# An antibody Fv against a bacterial GNAT family acetyltransferase

The binder covers a surface of this bacterial GNAT family acetyltransferase made of short stretches of strand and their adjoining loops. The patch mixes acidic and aromatic side chains with serines, amides and lysines.

Target sequence: MQYFSTKKLILPEGYFISSSQFPIAKDVNRLLVNCGCDSFPIQKLSLAIKNSNFFFSIQSEFKNKLCGFVRVTSDRGLNANLWNLSAEPGKNQNVFYSVLLQSTLEKINREMPGCSISVQAPVSSFKSLEERGFILDPNGIRVMGYKL

Starting Fv: VH: QVQLTESGPGLVAPSQSLSITCTVSGFSLTDFYVHWVRQPPGKGLEWLVVILSDGDTYYNSALKSRLSISKDNSKSQVFLKMNSLQTDDTAMYYCARLTSSHYWGQGTTLTVSS VL: DIELTQSPATLSVTPGDSVSLSCRASQSFTHRFHWYQQKSHESPRLLIKYDSQRNSGIPSRFSGSGSGTDFTLSINSVETEDFGMYFCQQAGNGTLTFGGGTKLEIK

Predicted structure:
């Protein structure tokens, strides 16, 4: 694991991170759309979250609002994949991304050691991902989609 | 070092208005919320209002018609105003941080008496 | 609005007793429940944050538990310095509420 910071990241006033409270799929969709991503059918998104190995959410304590999200799937041997990485636009967006990523990478390293880590990421997260050692298109490898 | 300090008039006649100032140090009002809470003598705590770091405000619905809150970020001051005071508004008034972090001022006493 | 109901209103005990203070919320907001102690002529002091986390410097005899709408503050072996008022607090949906308080007093 590459080491880019010795400081523990702290969320701004009024926000907390959780891995135990399932977010409502409608709220995740709202956050994704705010990040310029497509939304998903509610039932399919709920299923995806439920079937994930784990997730992290950032929520406003006072407003009870979802402000950050990521879920992880893994075979625990070769791959751990981050999905639906999103953070509320505004002055705190980069901090939300950084806290989500730090918490996620720490949990993967602890529970899924040796897995390769990948992410489909919104453009707004690229700086935070690069600061954490993610490389765009490593070794010239590219994703190919199959249209059904 | 985080500090919040309330200053107010002490004694006010019924039907008049209250103005209380919270002066903060050790943090920026652009990064933290400040709440107002009161406590009548011998009674519990009652939340009044909050001003968020971006300036948005939320009020106790029962008191909203009589309350206003504002701040001056450059002076590190938060201002509470309450109109139409009655004797049951007699209380200790605190400014505080009550989310993520939990710091309280020492409080300032308001007595509403003719 | 959030309503918090604390019980009992008064709890009379001897130092060394173990006690539990209850708080019931009208709405469930996970990870948003806090407990305060207030001694005479002092500002409130945070004891337990985020449902069950002891605040820095709080003795281990204090613990918080509960979920959903029912929360408990436990004090194992009450000491003379523990007498005073105890308040629960919860926030959500743009409002914040304190419970009515429990007075812990010497028997």
């Amino acid at each position: 694991m590459q080491y880019f910071s010795t400081k523990k990241l702290i969320l701004p006033e009024g926000y907390f991170i959780s891995s135990s409270q399932f977010p409502i799929a409608k709220d995740v969709n709202r956050l994704l759309v705010n990040c310029g991503c497509d939304s998903f059918p509610i039932q399919k998104l709920s299923l995806a979250i439920k079937n994930s190995n784990f997730f992290f959410s950032i929520q406003s304590e006072f407003k009870n609002k979802l402000c950050g999200f990521v879920r992880v799937t893994s075979d625990r041997g070769l791959n751990a994949n981050l999905w639906n990485l999103s953070a509320e636009p505004g002055k705190n967006q980069n901090v939300f991304y950084s806290v989500l990523l730090q918490s996620t990478l720490e949990k993967i390293n602890r529970e899924m050691p040796g897995c390769s880590i990948s992410v489909q990421a919104p453009v707004s997260s690229f700086k935070s991902l690069e600061e954490r050692g993610f490389i765009l298109d490593p070794n010239g490898i590219r994703v190919m989609g199959y249209k059904l | 070092q985080v500090q919040l300090t309330e200053s107010g008039p002490g004694l006010v006649a019924p039907s008049q208005s209250l103005s209380i100032t919270c002066t903060v140090s050790g943090f920026s009002l652009t990064d933290f919320y400040v709440h107002w809470v009161r406590q009548p003598p011998g009674k519990g705590l009652e939340w009044l209002v909050v001003i968020l770091s971006d300036g948005d405000t939320y009020y106790n619905s029962a008191l909203k018609s009589r309350l206003s809150i504002s701040k001056d970020n450059s002076k590190s001051q938060v201002f509470l105003k309450m109109n139409s005071l009655q004797t049951d508004d007699t209380a200790m008034y605190y400014c505080a941080r009550l989310t993520s972090s939990h710091y309280w001022g020492q409080g300032t006493t308001l007595t509403v008496s003719s | 609005d959030i309503e918090l109901t604390q019980s009992p209103a008064t709890l009379s005990v001897t130092p060394g007793d173990s006690v539990s203070l209850s708080c019931r919320a009208s709405q469930s907001f996970t990870h948003r429940f806090h407990w305060y102690q207030q001694k005479s002529h002092e500002s409130p002091r945070l004891l337990i944050k985020y449902d069950s986390q002891r605040n820095s410097g709080i003795p281990s005899r204090f613990s918080g538990s509960g979920s959903g709408t029912d929360f408990t503050l436990s004090i194992n072996s009450v000491e003379t310095e523990d007498f005073g008022m105890y308040f629960c607090q919860q926030a959500g949906n743009g409002t914040l509420t304190f419970g009515g308080g429990t007075k812990l007093e010497i028997k």

All structures and changes in binding described here come from computation, and none has been checked by experiment. HC and LC mark the binder's heavy and light chains, each numbered sequentially.

In the starting model, target Phe62 lies against HC His35, Trp47, Val50 and Tyr58 and LC Ala91. CDR-H1 and CDR-H3 meet target Glu13 and Gly14, while LC Arg32 hydrogen bonds to target Gln59, Asn64 and the backbone of Ser60 and Glu61. Each variant is compared with its parent, the best design up to that point.

## The loops around target Glu13 and Phe62

Changing HC tyrosine 58 to threonine and HC serine 100 to phenylalanine is predicted to weaken binding greatly. In the parent, HC Tyr58 rests against target Phe62 and Lys63, and HC Ser100 touches target Glu13 and hydrogen bonds to the Gly14 backbone. The variant has no reliable bound model. Either the lost ring or the added bulk could be responsible, and neither replacement is kept.

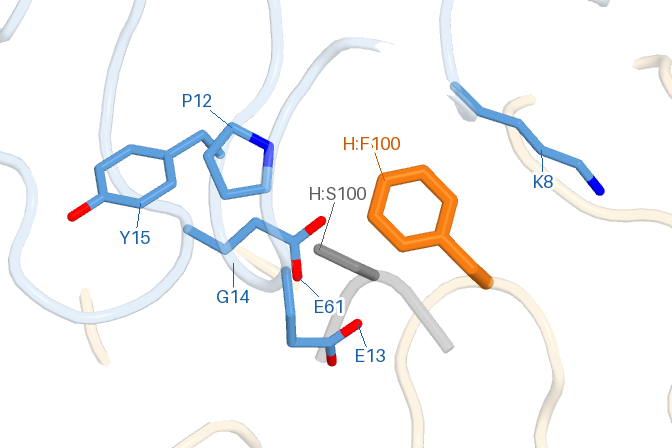
HC serine 100 to phenylalanine near target Glu13, Gly14 and Glu61, with the old side chain gray, the new one orange and target residues blue. Each close-up shows one of several predicted models, with close polar atoms joined by dashes; the text goes by what most predictions agree on, which may be fewer bonds.

With LC glycine 94 to tyrosine, predicted affinity falls steeply. This CDR-L3 glycine makes a backbone-to-backbone hydrogen bond with target Phe62, whereas the variant cannot be placed with confidence. The loop may need glycine's small size or flexibility to approach so closely, and the glycine stays.

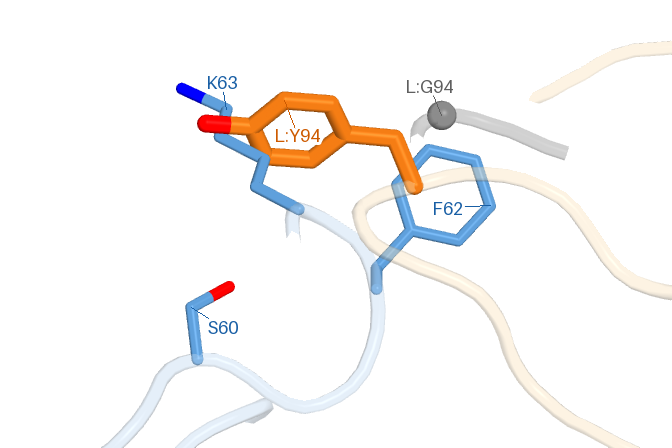
LC glycine 94 to tyrosine, laid onto the parent's pose beside target Ser60, Phe62 and Lys63.

HC tyrosine 33 to glycine underperforms badly in silico and is dropped. The CDR-H1 tyrosine lies against target Glu13 and Gly14, and without it no dependable pose emerges. Glycine probably leaves that surface uncovered and may also loosen the loop.

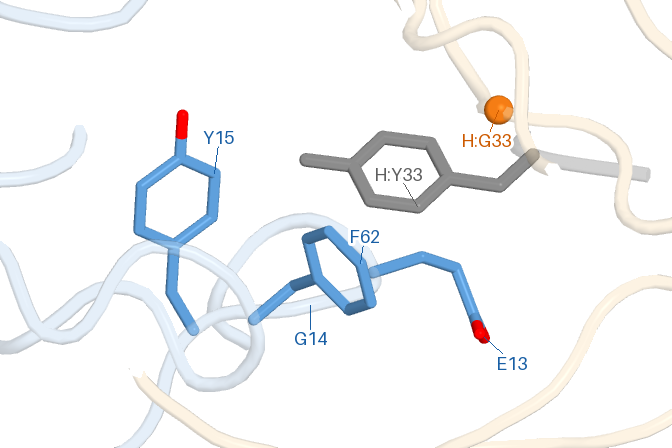
HC tyrosine 33 to glycine, with target Glu13, Gly14, Tyr15 and Phe62.

HC tyrosine 33 to glutamine is expected to reduce affinity too, though less severely, so the parent stands. Its binding mode is again uncertain. Glutamine offers some bulk and can hydrogen bond, but it seems a poor substitute for a flat ring over target Glu13 and Gly14.

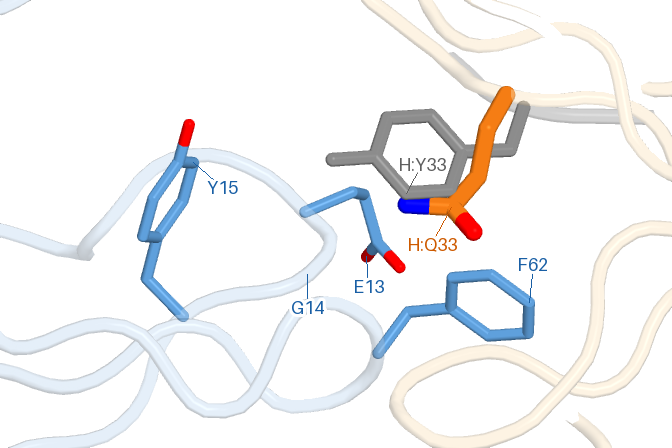
HC tyrosine 33 to glutamine, with target Glu13, Gly14, Tyr15 and Phe62.

## The light chain loops and CDR-H2

LC asparagine 93 to methionine with LC threonine 95 to glutamate leaves predicted affinity about level, and the pair is not adopted. LC position 93 trades its backbone hydrogen bond to target Phe62 for a glancing contact with Asn64, while LC position 95 only grazes Phe62 before and after. Heavy chain contacts also shift: HC Trp47 leaves target Phe62 as HC Tyr33 reaches it, so gains may offset losses.

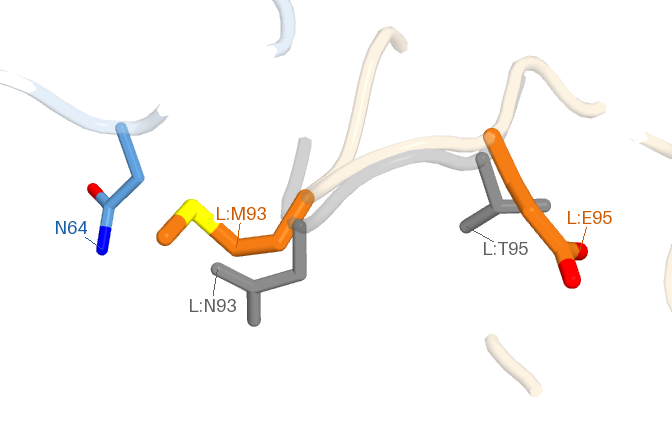
LC asparagine 93 to methionine and threonine 95 to glutamate near target Asn64, with the parent laid onto the new pose.

A variant carrying LC histidine 31 to phenylalanine and LC leucine 96 to phenylalanine scores alongside the parent. LC Phe31 keeps the histidine's contact with target Phe16 and extends to Ser18 and Gln21. LC Phe96 settles against target Phe62, which the leucine only brushes. Losses elsewhere, including HC Trp47 against target Phe62, may cancel the extra packing, and the parent is retained.

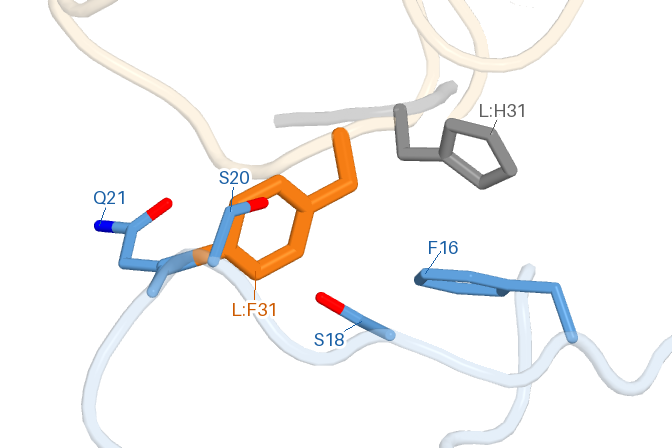
LC histidine 31 to phenylalanine, with target Phe16, Ser18, Ser20 and Gln21.

Combining HC tyrosine 33 to valine with HC leucine 52 to aspartate is predicted to weaken binding sharply. The parent's HC Tyr33 covers target Glu13 and Gly14, and HC Leu52 in CDR-H2 skims target Lys63. The variant yields no trustworthy pose and is discarded. Loss of the ring fits the other results at HC position 33, although the new charge may contribute.

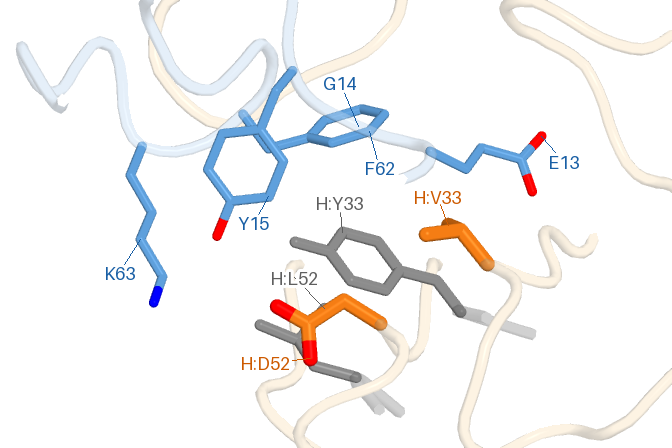
HC tyrosine 33 to valine and leucine 52 to aspartate, with target Glu13, Gly14, Phe62 and Lys63.

LC phenylalanine 29 to methionine makes little difference in silico and is not carried forward. The CDR-L1 phenylalanine leans on target Asn64, while methionine finds no lasting partner. That contact appears to contribute little.

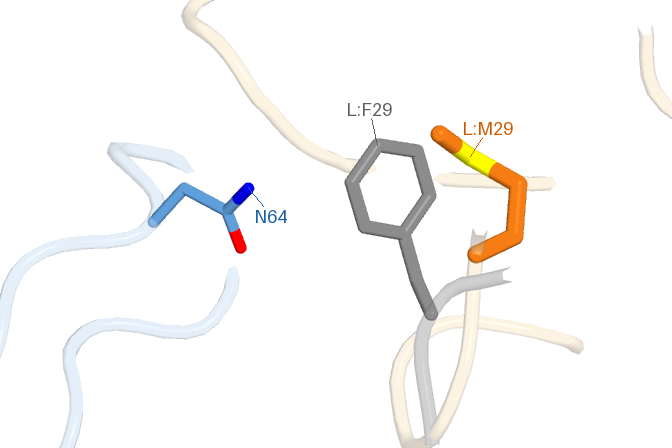
LC phenylalanine 29 to methionine beside target Asn64.

Predicted affinity falls far when HC tyrosine 58 to alanine accompanies HC serine 101 to tryptophan. These replacements remove a ring that touches target Phe62 and Lys63 and a CDR-H3 hydroxyl that bonds to target Glu13. No convincing complex results, and the parent remains. Both variants lacking HC Tyr58 fare poorly, but each also enlarges a CDR-H3 serine, so the causes cannot be separated.

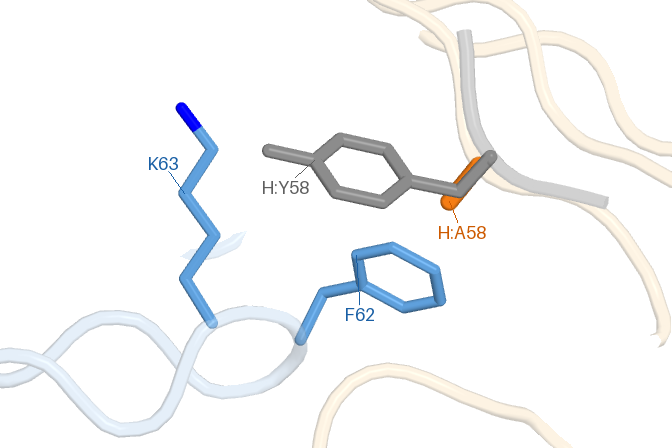
HC tyrosine 58 to alanine, laid onto the parent's pose beside target Phe62 and Lys63.

## Around target Glu61

HC tyrosine 33 to histidine with LC arginine 32 to threonine is expected to leave affinity much the same. HC His33 holds on to target Glu13 but not Gly14, suggesting that a smaller aromatic ring can serve. LC Thr32 still touches target Phe16 and exchanges the arginine's hydrogen bond network for a bond to Glu61. That network seems replaceable, at least in this pairing, but neither replacement is kept.

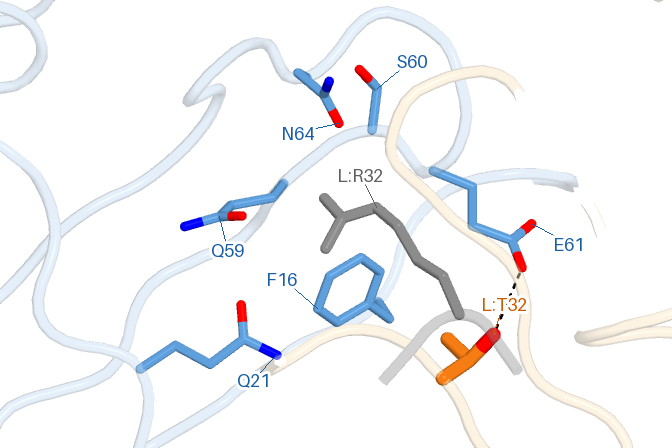
LC arginine 32 to threonine, with target Phe16, Gln59, Ser60, Glu61 and Asn64.

HC threonine 99 to phenylalanine is predicted to strengthen binding, and this variant becomes the parent. The CDR-H3 threonine hydrogen bonds to target Glu13 and touches Glu61. Phenylalanine gives up the bond and lies against both Glu61 and Phe62. New hydrogen bonds link HC Tyr33 to target Glu13 and LC Tyr50 to target Glu61, while HC His35 and LC Ala91 lose touch with Phe62. Aromatic packing and the rearranged polar contacts plausibly outweigh those losses.

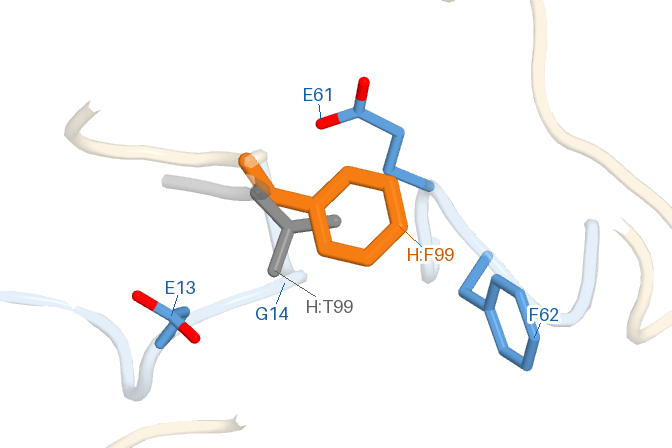
HC threonine 99 to phenylalanine, with target Glu13, Gly14, Glu61 and Phe62.

## The edges at CDR-L1 and CDR-H2

LC phenylalanine 29 to tyrosine scores about even with the new parent and is left out. Either ring rests on target Asn64. LC His31 gains a hydrogen bond to target Ser20, while HC Tyr33 loses its bond to target Glu13. Together with the methionine result, this suggests a tolerant position.

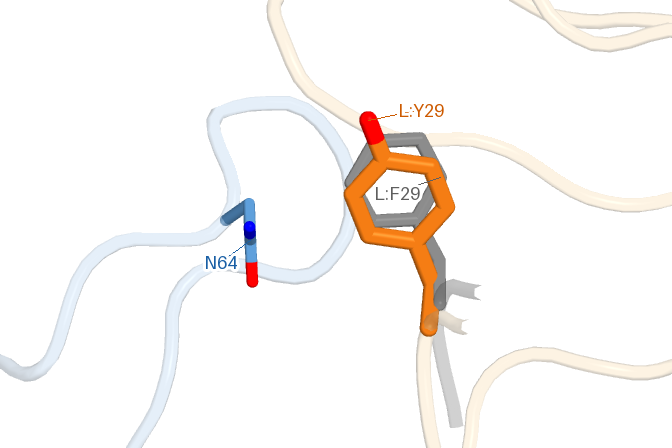
LC phenylalanine 29 to tyrosine beside target Asn64.

HC serine 53 to tryptophan scores far below the parent and is set aside. The serine scarcely reaches target Lys91, whereas tryptophan presses against it, joined by a backbone hydrogen bond from HC Thr30 and a salt bridge from HC Asp31. Meanwhile, HC Tyr33 loses its packing against target Glu13. Gains at the edge may disturb the core, though the contacts do not fully explain so large a drop.

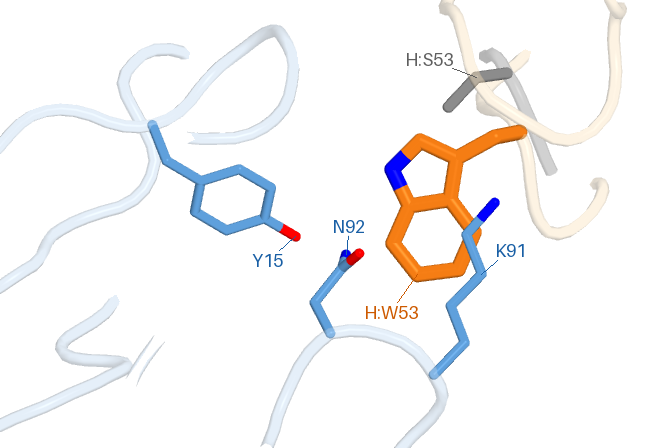
HC serine 53 to tryptophan, with target Tyr15, Lys91 and Asn92.

LC threonine 30 to arginine with LC histidine 31 to glutamate is expected to enhance affinity, and both are carried forward. Where LC Thr30 touches target Gln21, arginine reaches Ile24 and hydrogen bonds to the Phe22 backbone. LC Glu31 preserves the contact with target Phe16, adds one with Gln21, and hydrogen bonds to Ser18, Ser20 and the Gln21 backbone. A carboxylate probably suits this cluster of donors, but neither replacement is tested alone.

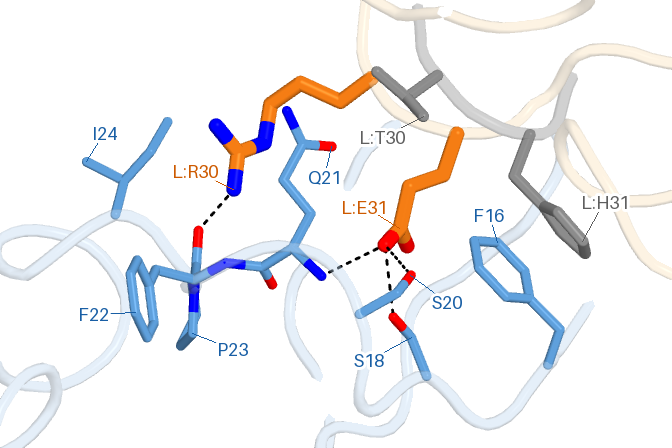
LC threonine 30 to arginine and histidine 31 to glutamate, with target Phe16, Ser18, Ser20, Gln21, Phe22 and Ile24.

## The whole interface

The best design carries HC Phe99, LC Arg30 and LC Glu31. It far outperforms the starting Fv in silico, and its interface is modelled with moderate confidence.

Final Fv: VH: QVQLTESGPGLVAPSQSLSITCTVSGFSLTDFYVHWVRQPPGKGLEWLVVILSDGDTYYNSALKSRLSISKDNSKSQVFLKMNSLQTDDTAMYYCARLFSSHYWGQGTTLTVSS VL: DIELTQSPATLSVTPGDSVSLSCRASQSFRERFHWYQQKSHESPRLLIKYDSQRNSGIPSRFSGSGSGTDFTLSINSVETEDFGMYFCQQAGNGTLTFGGGTKLEIK

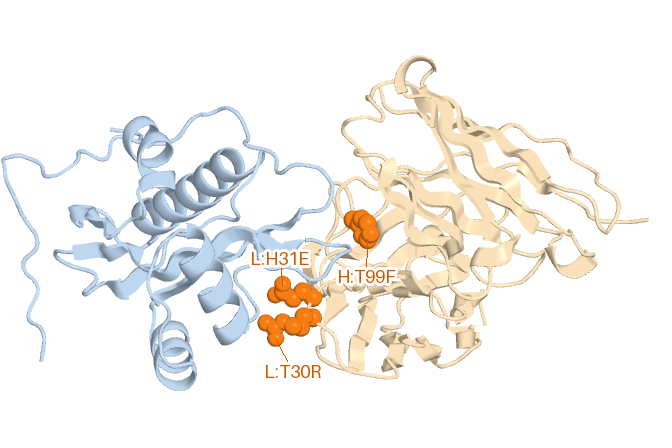
The final complex, with the target pale blue, the binder pale orange and side chains that differ from the start as orange spheres.

The predictions favor aromatic side chains against the target's loops: phenylalanine at HC 99 for target Glu61 and Phe62, and a ring at HC 33 for target Glu13. HC Tyr58 is probably worth preserving, although the evidence comes only from paired replacements. Along target Ser18 to Ile24, they favor long, hydrogen bonding side chains, supplied together by LC Arg30 and Glu31. LC position 29 appears more permissive, as may LC position 32.

They disfavor stripping the ring from HC 33 and putting large aromatics in place of LC Gly94 or HC Ser53, and possibly HC Ser100 or Ser101. Added contacts alone do not ensure higher predicted affinity, especially when packing around target Glu13 or Phe62 is lost in exchange.